The starting design is a nanobody that sits against a DUF3024 domain-containing protein from Paenibacillaceae, making most of its contacts through a long CDR3 loop.

Target sequence: MDPFTIRRLGKLLDGYIDLKVPREVRASVRLKYAWDGDRLTLSEERPDYGSRQWTRTAIAQFRLERGIWSVYALDDDGEWSLVPSITPCPDFERQLERVELDREGVFWTSPALIN

Starting nanobody: EVQLVESGGGLVQPGGSLRLSCAASGRTSGLGVMAWYRQAPGKGRELVAGINRGGSAKYADSVKGRFTISRDNAKNTLYLQMNSLRPEDTAVYYCAAMFVLFAEVVSLSEGAFDYWGQGTLVTVSS

Predicted complex (target, then binder):
């Protein structure tokens, strides 16, 4: 991924994260992103027991191939699968809006509860 | 900022019923887990019940079968139906909420909750 695209998408994602994560909860939850080649992974982080470490859980992955962004979610087996309702397109901001909308309910799931 | 306001507390006889409500206001999107806690005089706060956005619930053993937690996501309101009330249920009941983006599993430990209400008093007495 070229440096200009990384910087541009970084500014867009920083703004998205700033809106999505209330300032008062950032000690207990973070939304982060990371590049791996032409793949961008959006992850949640939460503190683990023993306050020194954050546990990371991947939410969504955006993959660029020949100018087109495809959107992936993790399935129950921990494998990335293409999200059917999100047609691949060249507009990353539109793909991010589709992840936020989450028509299929695969990105912002309800957590299992333990005591 | 999120505000939680409890209501519905009061005096009730043993064996009676009471329904608590908790209205959430402010930036309530992302309140993935909500719970009721209670604190009896001279005791620590203890979990009563927790519920996720999908309606899956967990209960303290002491209230199973008597209390029902529910939530209305459209109204951002949490409920606790309390039946077969006993004197040991006397406590201040607190609404709590946890901001969740995505998580496979979360703990219903007191320290995990980001927002707390002021509490509503329930007294169970003859």
């Amino acid at each position: 991924m070229d440096p200009f695209t990384i910087r541009r998408l970084g500014k867009l994602l920083d703004g998205y994260i700033d809106l999505k994560v209330p300032r008062e909860v950032r000690a207990s939850v973070r939304l982060k992103y990371a590049w791996d080649g032409d793949r961008l992974t959006l992850s949640e982080e939460r503190p683990d027991y023993g306050s020194r470490q954050w546990t990371r859980t991947a939410i969504a992955q955006f993959r660029l191939e020949r100018g087109i962004w495809s959107v992936y979610a993790l399935d129950d087996d921990g494998e990335w699968s293409l999200v059917p309702s999100i047609t691949p397109c060249p507009d990353f901001e539109r793909q991010l809006e589709r992840v936020e909308l989450d028509r299929e309910g695969v990105f912002w799931t309800s957590p299992a509860l333990i005591n | 900022e999120v505000q939680l306001v409890e209501s519905g507390g009061g005096l009730v006889q043993p064996g009676g019923s009471l329904r608590l409500s908790c209205a959430a206001s402010g930036r309530t999107s992302g309140l993935g887990v909500m719970a009721w806690y209670r604190q009896a005089p001279g005791k620590g706060r203890e979990l009563v019940a927790g519920i996720n956005r999908g309606g899956s619930a967990k209960y303290a053993d002491s209230v199973k079968g008597r209390f029902t937690i529910s939530r209305d996501n459209a109204k951002n309101t949490l409920y606790l139906q309390m039946n077969s009330l006993r004197p040991e249920d006397t406590a201040v009941y607190y609404c709590a909420a946890m901001f969740v983006l995505f998580a496979e599993v979360v703990s219903l430990s007191e320290g995990a909750f980001d927002y707390w209400g002021q509490g509503t008093l329930v007294t169970v007495s003859s």

Residues are numbered sequentially along each chain, without an antibody numbering scheme. In CDR3, F99 and L101 rest on a largely hydrophobic patch around target V21 and V29, while the backbone of E104, V106 and L108 pairs with a strand at the target's C-terminus. CDR2 lies beside target S110 and L113, and CDR1 reaches target L19 and P22.

Each step makes one or more replacements in the incumbent, the best design so far. All structures and outcomes here come from computer models, with no experimental test behind them.

What does L101I/D114F/Y115L do to the starting design? In CDR3, L101 nestles among target K20, V21, V29, L31, E44 and W108. Binder D114 and Y115 both touch target V25 and hydrogen-bond to target S28 and E24, respectively.

Prediction: The modelled interface deteriorates, and the starting design stays. No reliable binding pose emerges, so there are no new contacts to read. The lost polar groups or isoleucine's different branching could each be responsible.

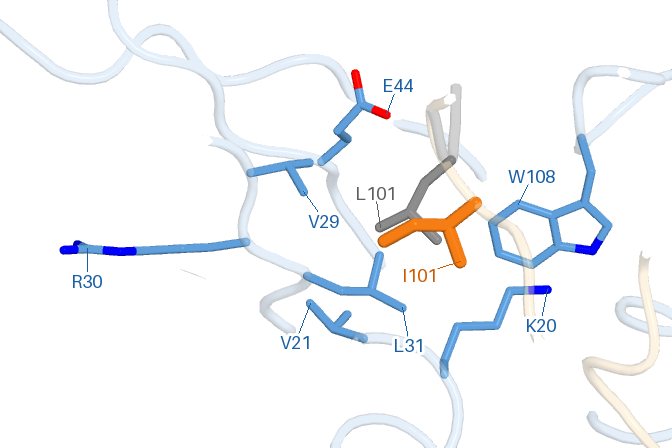
L101I among target K20, V29, L31, E44 and W108, with the old side chain in gray, the new one in orange and target residues in blue. Dashes in these pictures mark polar contacts in a single prediction; the text follows the consensus of the predictions, so the two can differ.

How does R27K/S56T/L101P fare? R27 in CDR1 hydrogen-bonds to the backbone of target L19 and leans on P22, while S56 in CDR2 grazes target L113. Besides filling its patch, binder L101 makes a backbone hydrogen bond to target E44.

Prediction: Predicted binding is weaker, again without a trustworthy pose, and the incumbent remains. Proline lacks a backbone NH and leucine's reach, which plausibly matters here, though the other replacements may contribute.

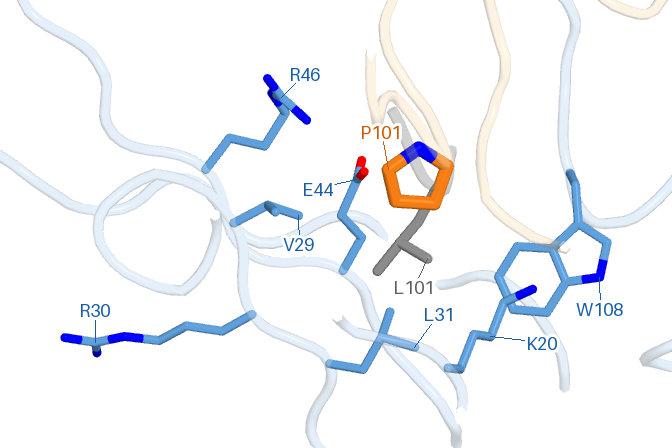
L101P with target K20, V29, L31, E44 and W108.

What happens with E104P/G111E/D114N, all in CDR3? E104 pairs its backbone with that of target A112, G111 has no steady partner, and D114 contacts target V25 and S28.

Prediction: The combination is predicted to be helpful and becomes the incumbent. P104 keeps the backbone pairing and adds packing against target T57. E111 lies against target Y49 and forms a backbone hydrogen bond to it, while N114 preserves the aspartate's contacts. Binder L101 loses touch with target V21. The added contacts and a loop stiffened by proline may explain the gain, but no single replacement can take the credit.

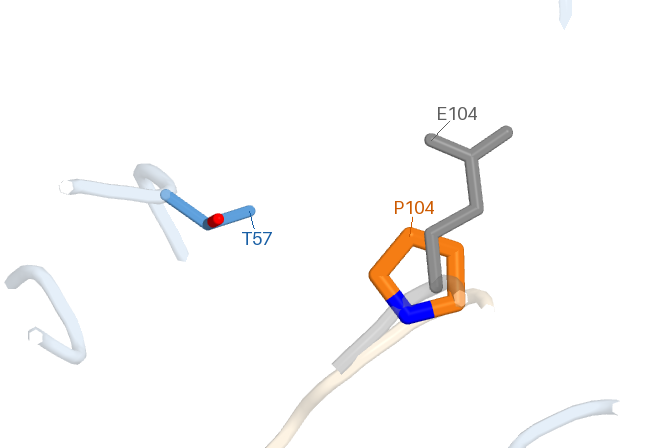
E104P beside target T57.

What is the effect of R53D/F102N? R53 in CDR2 only brushes target S110. F102 in CDR3 rests against target T57, I59 and T109, with a backbone hydrogen bond to E44.

Prediction: The modelled interaction gets much stronger, and both replacements are carried forward. D53 hydrogen-bonds to target S110. N102 retains the contacts with target E44 and I59 and adds hydrogen bonds to T109 and the backbone of F107. Nearby, binder A103 gains a backbone bond to target E44, and F99 reaches target V21. Small polar side chains seem to suit these hydroxyl and backbone groups, although the share of each replacement is unknown.

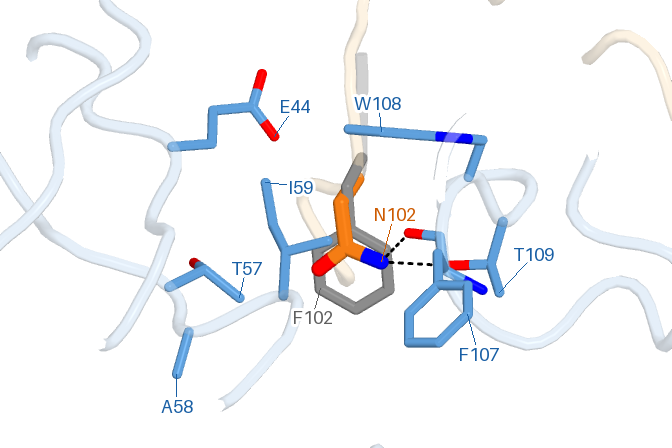
F102N with target E44, T57, I59, F107 and T109.

Where does A103G/P104G lead? In CDR3, the backbone of A103 bonds to target E44, while P104 touches target T57 and pairs with A112.

Prediction: The pair is predicted to be harmless but brings no gain, so it is not kept. G104 still pairs with target A112, and G103 makes backbone hydrogen bonds to target T109. Binder N102 loses its bonds to target E44 and T109, and the packing on T57 goes too. The more flexible loop appears to trade one set of contacts for a comparable one.

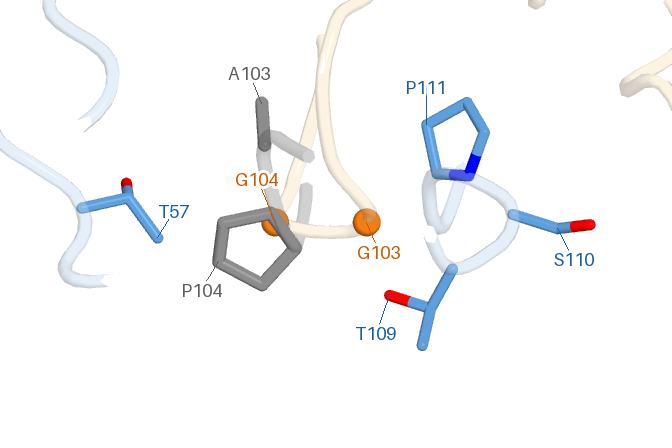
A103G/P104G near target T57, T109, S110 and P111, with the old binder laid onto the new pose.

How does the interface respond to N52V/N102H/E111I? N52 in CDR2 bonds to the backbone of target P111 and touches L113. In CDR3, N102 contacts target E44, I59, F107 and T109, and E111 engages target Y49.

Prediction: The predicted effect is negative, and the incumbent holds. All the new side chains find packing partners, but hydrogen bonds to target P111, T109 and Y49 disappear, as does the backbone pairing of binder L108 with target I114. Packing probably fails to repay these combined polar losses.

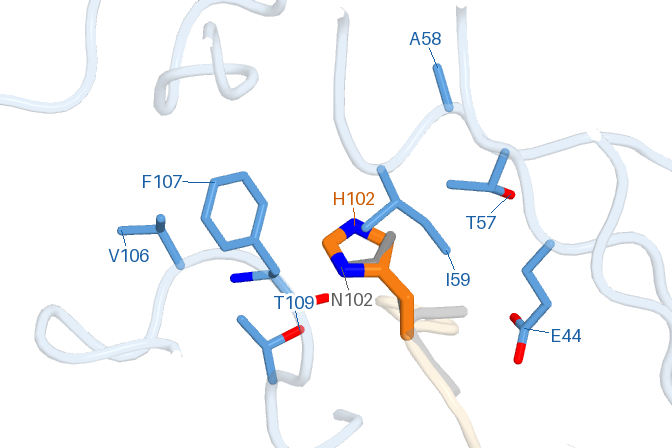
N102H with target E44, I59, F107 and T109.

What about L108F alone? This CDR3 leucine lies against target L113 and pairs its backbone with target I114.

Prediction: Predicted binding is about the same, and leucine stays. F108 still touches target L113. Its backbone bond is lost, while binder S107 picks up contact with target I114. There seems to be room for a ring here, but no reward for one.

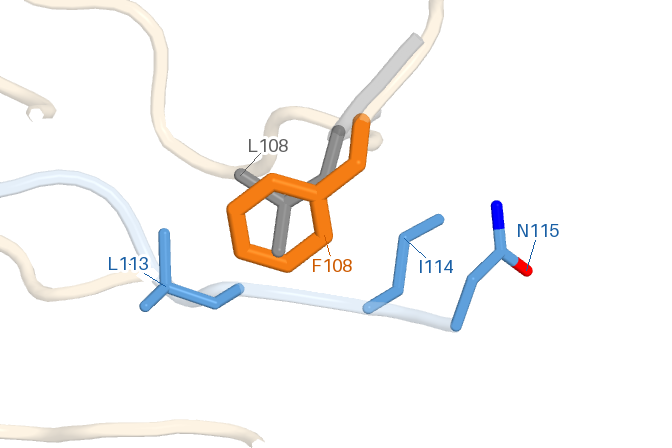
L108F beside target L113, I114 and N115.

What does N52D change? The binder's asparagine hydrogen-bonds to the backbone of target P111 and sits against L113. Aspartate has nearly the same shape but carries a negative charge.

Prediction: The replacement is predicted to be harmful and is dropped. D52 touches target P111 and L113 but cannot donate a hydrogen bond to the backbone carbonyl. Binder N102 gains packing against target F107 and W108. The likely cost is placing a charge next to that carbonyl, nonpolar side chains and the binder's own D53.

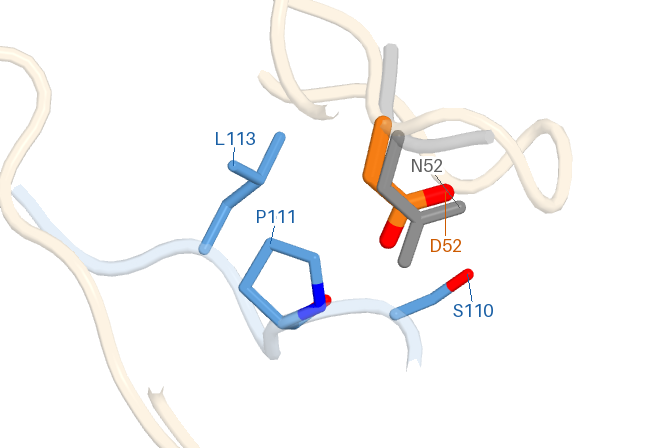
N52D with target S110, P111 and L113.

How does A103K play out? This CDR3 alanine contacts the target through a backbone hydrogen bond to E44.

Prediction: The modelled interaction gets weaker, so alanine remains. K103 lies against target T109 and pairs with its backbone, and binder V33, N52 and D53 add some packing. However, N102 loses its bond to target T109 and P104 leaves target T57. The glycine pair had those losses too without a penalty, so lysine's bulk or charge may be the difference.

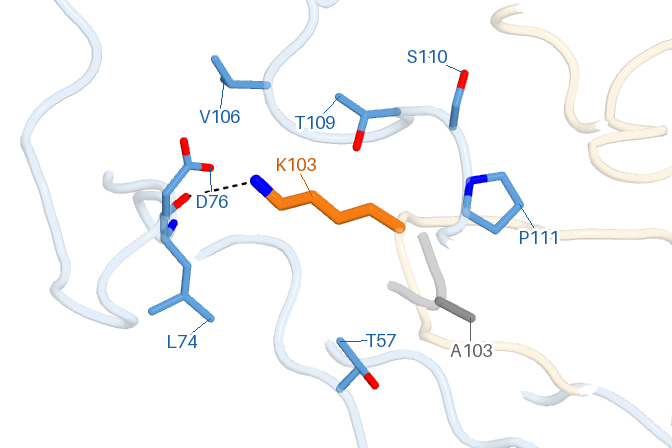
A103K among target T57, L74, D76, T109 and P111.

What comes of G54R/M98E? Both binder residues make only glancing contact, G54 in CDR2 with target S110 and M98 in CDR3 with target R46.

Prediction: Predicted binding is weaker, and neither replacement is kept. R54 touches and hydrogen-bonds to target S110, and E98 forms a salt bridge with target R46. These contacts look attractive and do not explain the result.

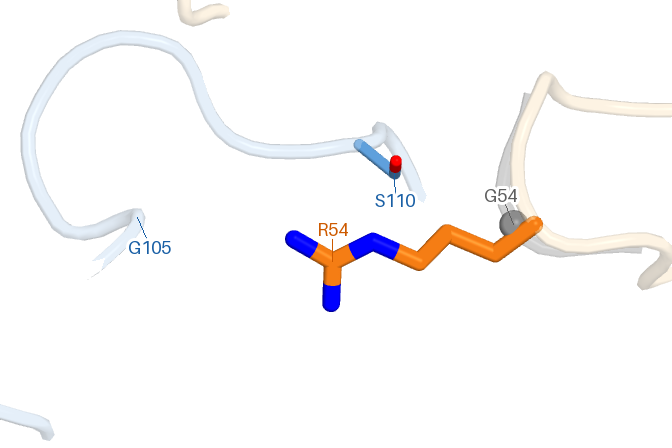
G54R near target G105 and S110.

What does F99Q do? The CDR3 ring lies across target V21, P22, V25 and V29, and the residue's backbone bonds to target R46.

Prediction: The modelled interface deteriorates, and phenylalanine stays. Q99 keeps the backbone bond and most of the neighbours but loses target V21. A polar amide is probably a poorer cover for valines and proline than a broad hydrophobic ring.

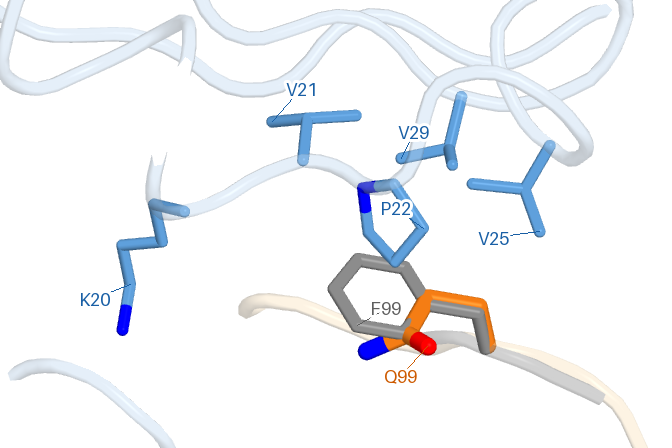
F99Q with target V21, P22, V25 and V29.

How does M98L/V105P compare with the incumbent? In CDR3, M98 skims target R46 and V105 rests on target I114.

Prediction: The predicted effect is strongly negative, and the pair is discarded. Both new side chains keep the old contacts, but their neighbours suffer. Despite some added packing elsewhere, binder L101 loses its backbone bond to target E44, and P104 loses both target T57 and its pairing with A112. A second consecutive proline may distort this stretch, though the step does not separate it from M98L.

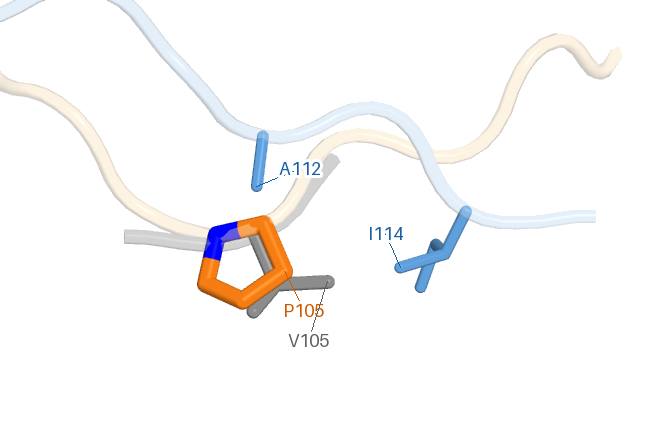
V105P beside target A112 and I114.

What follows from N52S/A112S/N114D? N52 in CDR2 bonds to target P111 and touches L113. In CDR3, the binder's A112 lightly meets target R46 and Y49, and N114 contacts target V25 and S28.

Prediction: The predicted effect is neutral, and the incumbent stands. S112 and D114 reproduce the old contacts. S52 touches target P111 and L113 without the hydrogen bond. Binder G54 gains a backbone bond to target S110, while E111 loses its own to target Y49. A small, uncharged polar residue thus seems tolerable at position 52, at least in this combination.

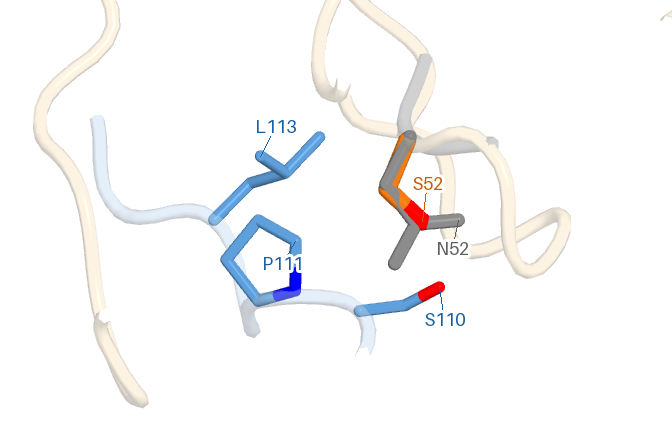
N52S with target S110, P111 and L113.

What is the result of G54S? This CDR2 glycine has no side chain and scarcely reaches target S110.

Prediction: The modelled interaction is essentially unchanged, and glycine is retained. S54 hydrogen-bonds to target S110, but at the interface rim such a bond may do little more than replace one with water.

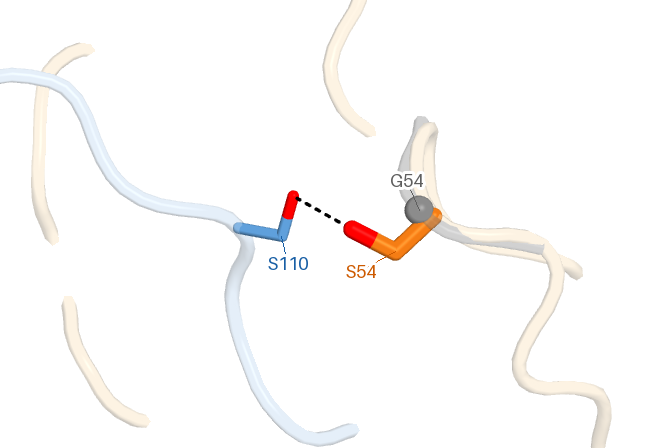
G54S beside target S110.

How does I51E turn out? The isoleucine, in CDR2, has only marginal contact with target L113.

Prediction: The replacement is predicted to be harmless, with no advantage over the incumbent, which stays. E51 engages target L113 just as faintly, which probably explains why so large a chemical change matters so little to the interface.

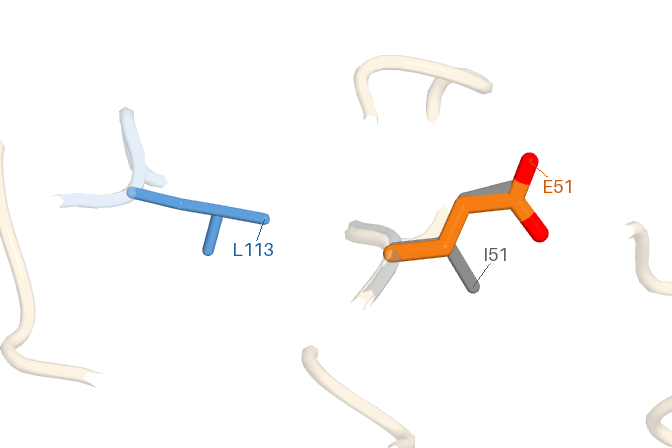
I51E near target L113.

What does K58L bring? This CDR2 lysine lies against target L113.

Prediction: The modelled interface improves, and the variant becomes the incumbent. L58 keeps target L113 and extends its packing to I114 and N115. A branched nonpolar side chain likely suits this largely hydrophobic end of the target better than a charged one.

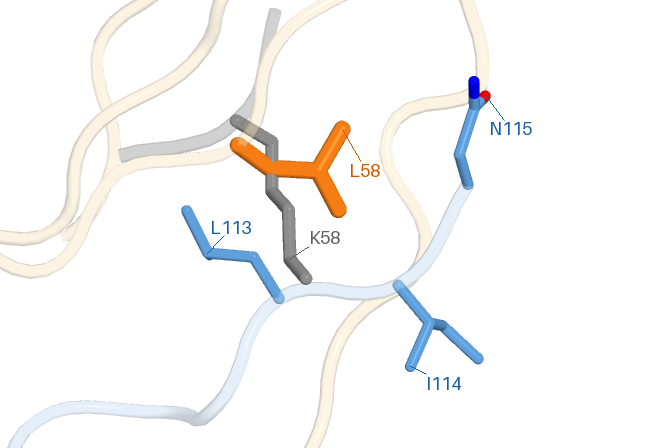
K58L with target L113, I114 and N115.

The best design of the series carries R53D/K58L/F102N/E104P/G111E/D114N. Its predicted binding is much stronger than that of the start, and its interface is modelled with confidence.

Final nanobody: EVQLVESGGGLVQPGGSLRLSCAASGRTSGLGVMAWYRQAPGKGRELVAGINDGGSALYADSVKGRFTISRDNAKNTLYLQMNSLRPEDTAVYYCAAMFVLNAPVVSLSEEAFNYWGQGTLVTVSS

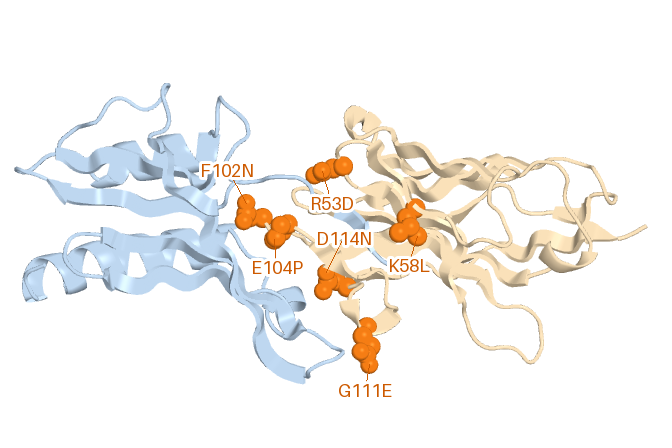
The whole final complex, with the target in pale blue, the binder in pale orange and side chains that differ from the start as orange spheres.

Against this target, the predictions favor a binder that covers two hydrophobic areas. Binder F99 and L101 occupy the patch formed by target V21, P22, V25, V29, L31 and W108. The preference for phenylalanine over glutamine at 99 is isolated, whereas the case for leucine at 101 rests on combined replacements. At the target's C-terminal strand, the predictions favor leucine at binder position 58, accept leucine or phenylalanine at 108, and prefer that the backbone around 104 to 106 stays paired.

Between those areas, the favored designs use small polar side chains: binder D53 and N102, introduced together, bond to target S110, T109 and the F107 backbone, and an uncharged N52 meets target P111. Binder P104, E111 and N114 are favored as a group, while I51E and G54S make little difference.

The predictions argue against aspartate at binder position 52, lysine at 103 and the G54R/M98E pair. Proline calls for care, since it fits at 104 but appears in disfavored variants at 101 and 105. An extra hydrogen bond or salt bridge does not by itself ensure stronger predicted binding, so each replacement is best judged along with what its neighbours gain or lose.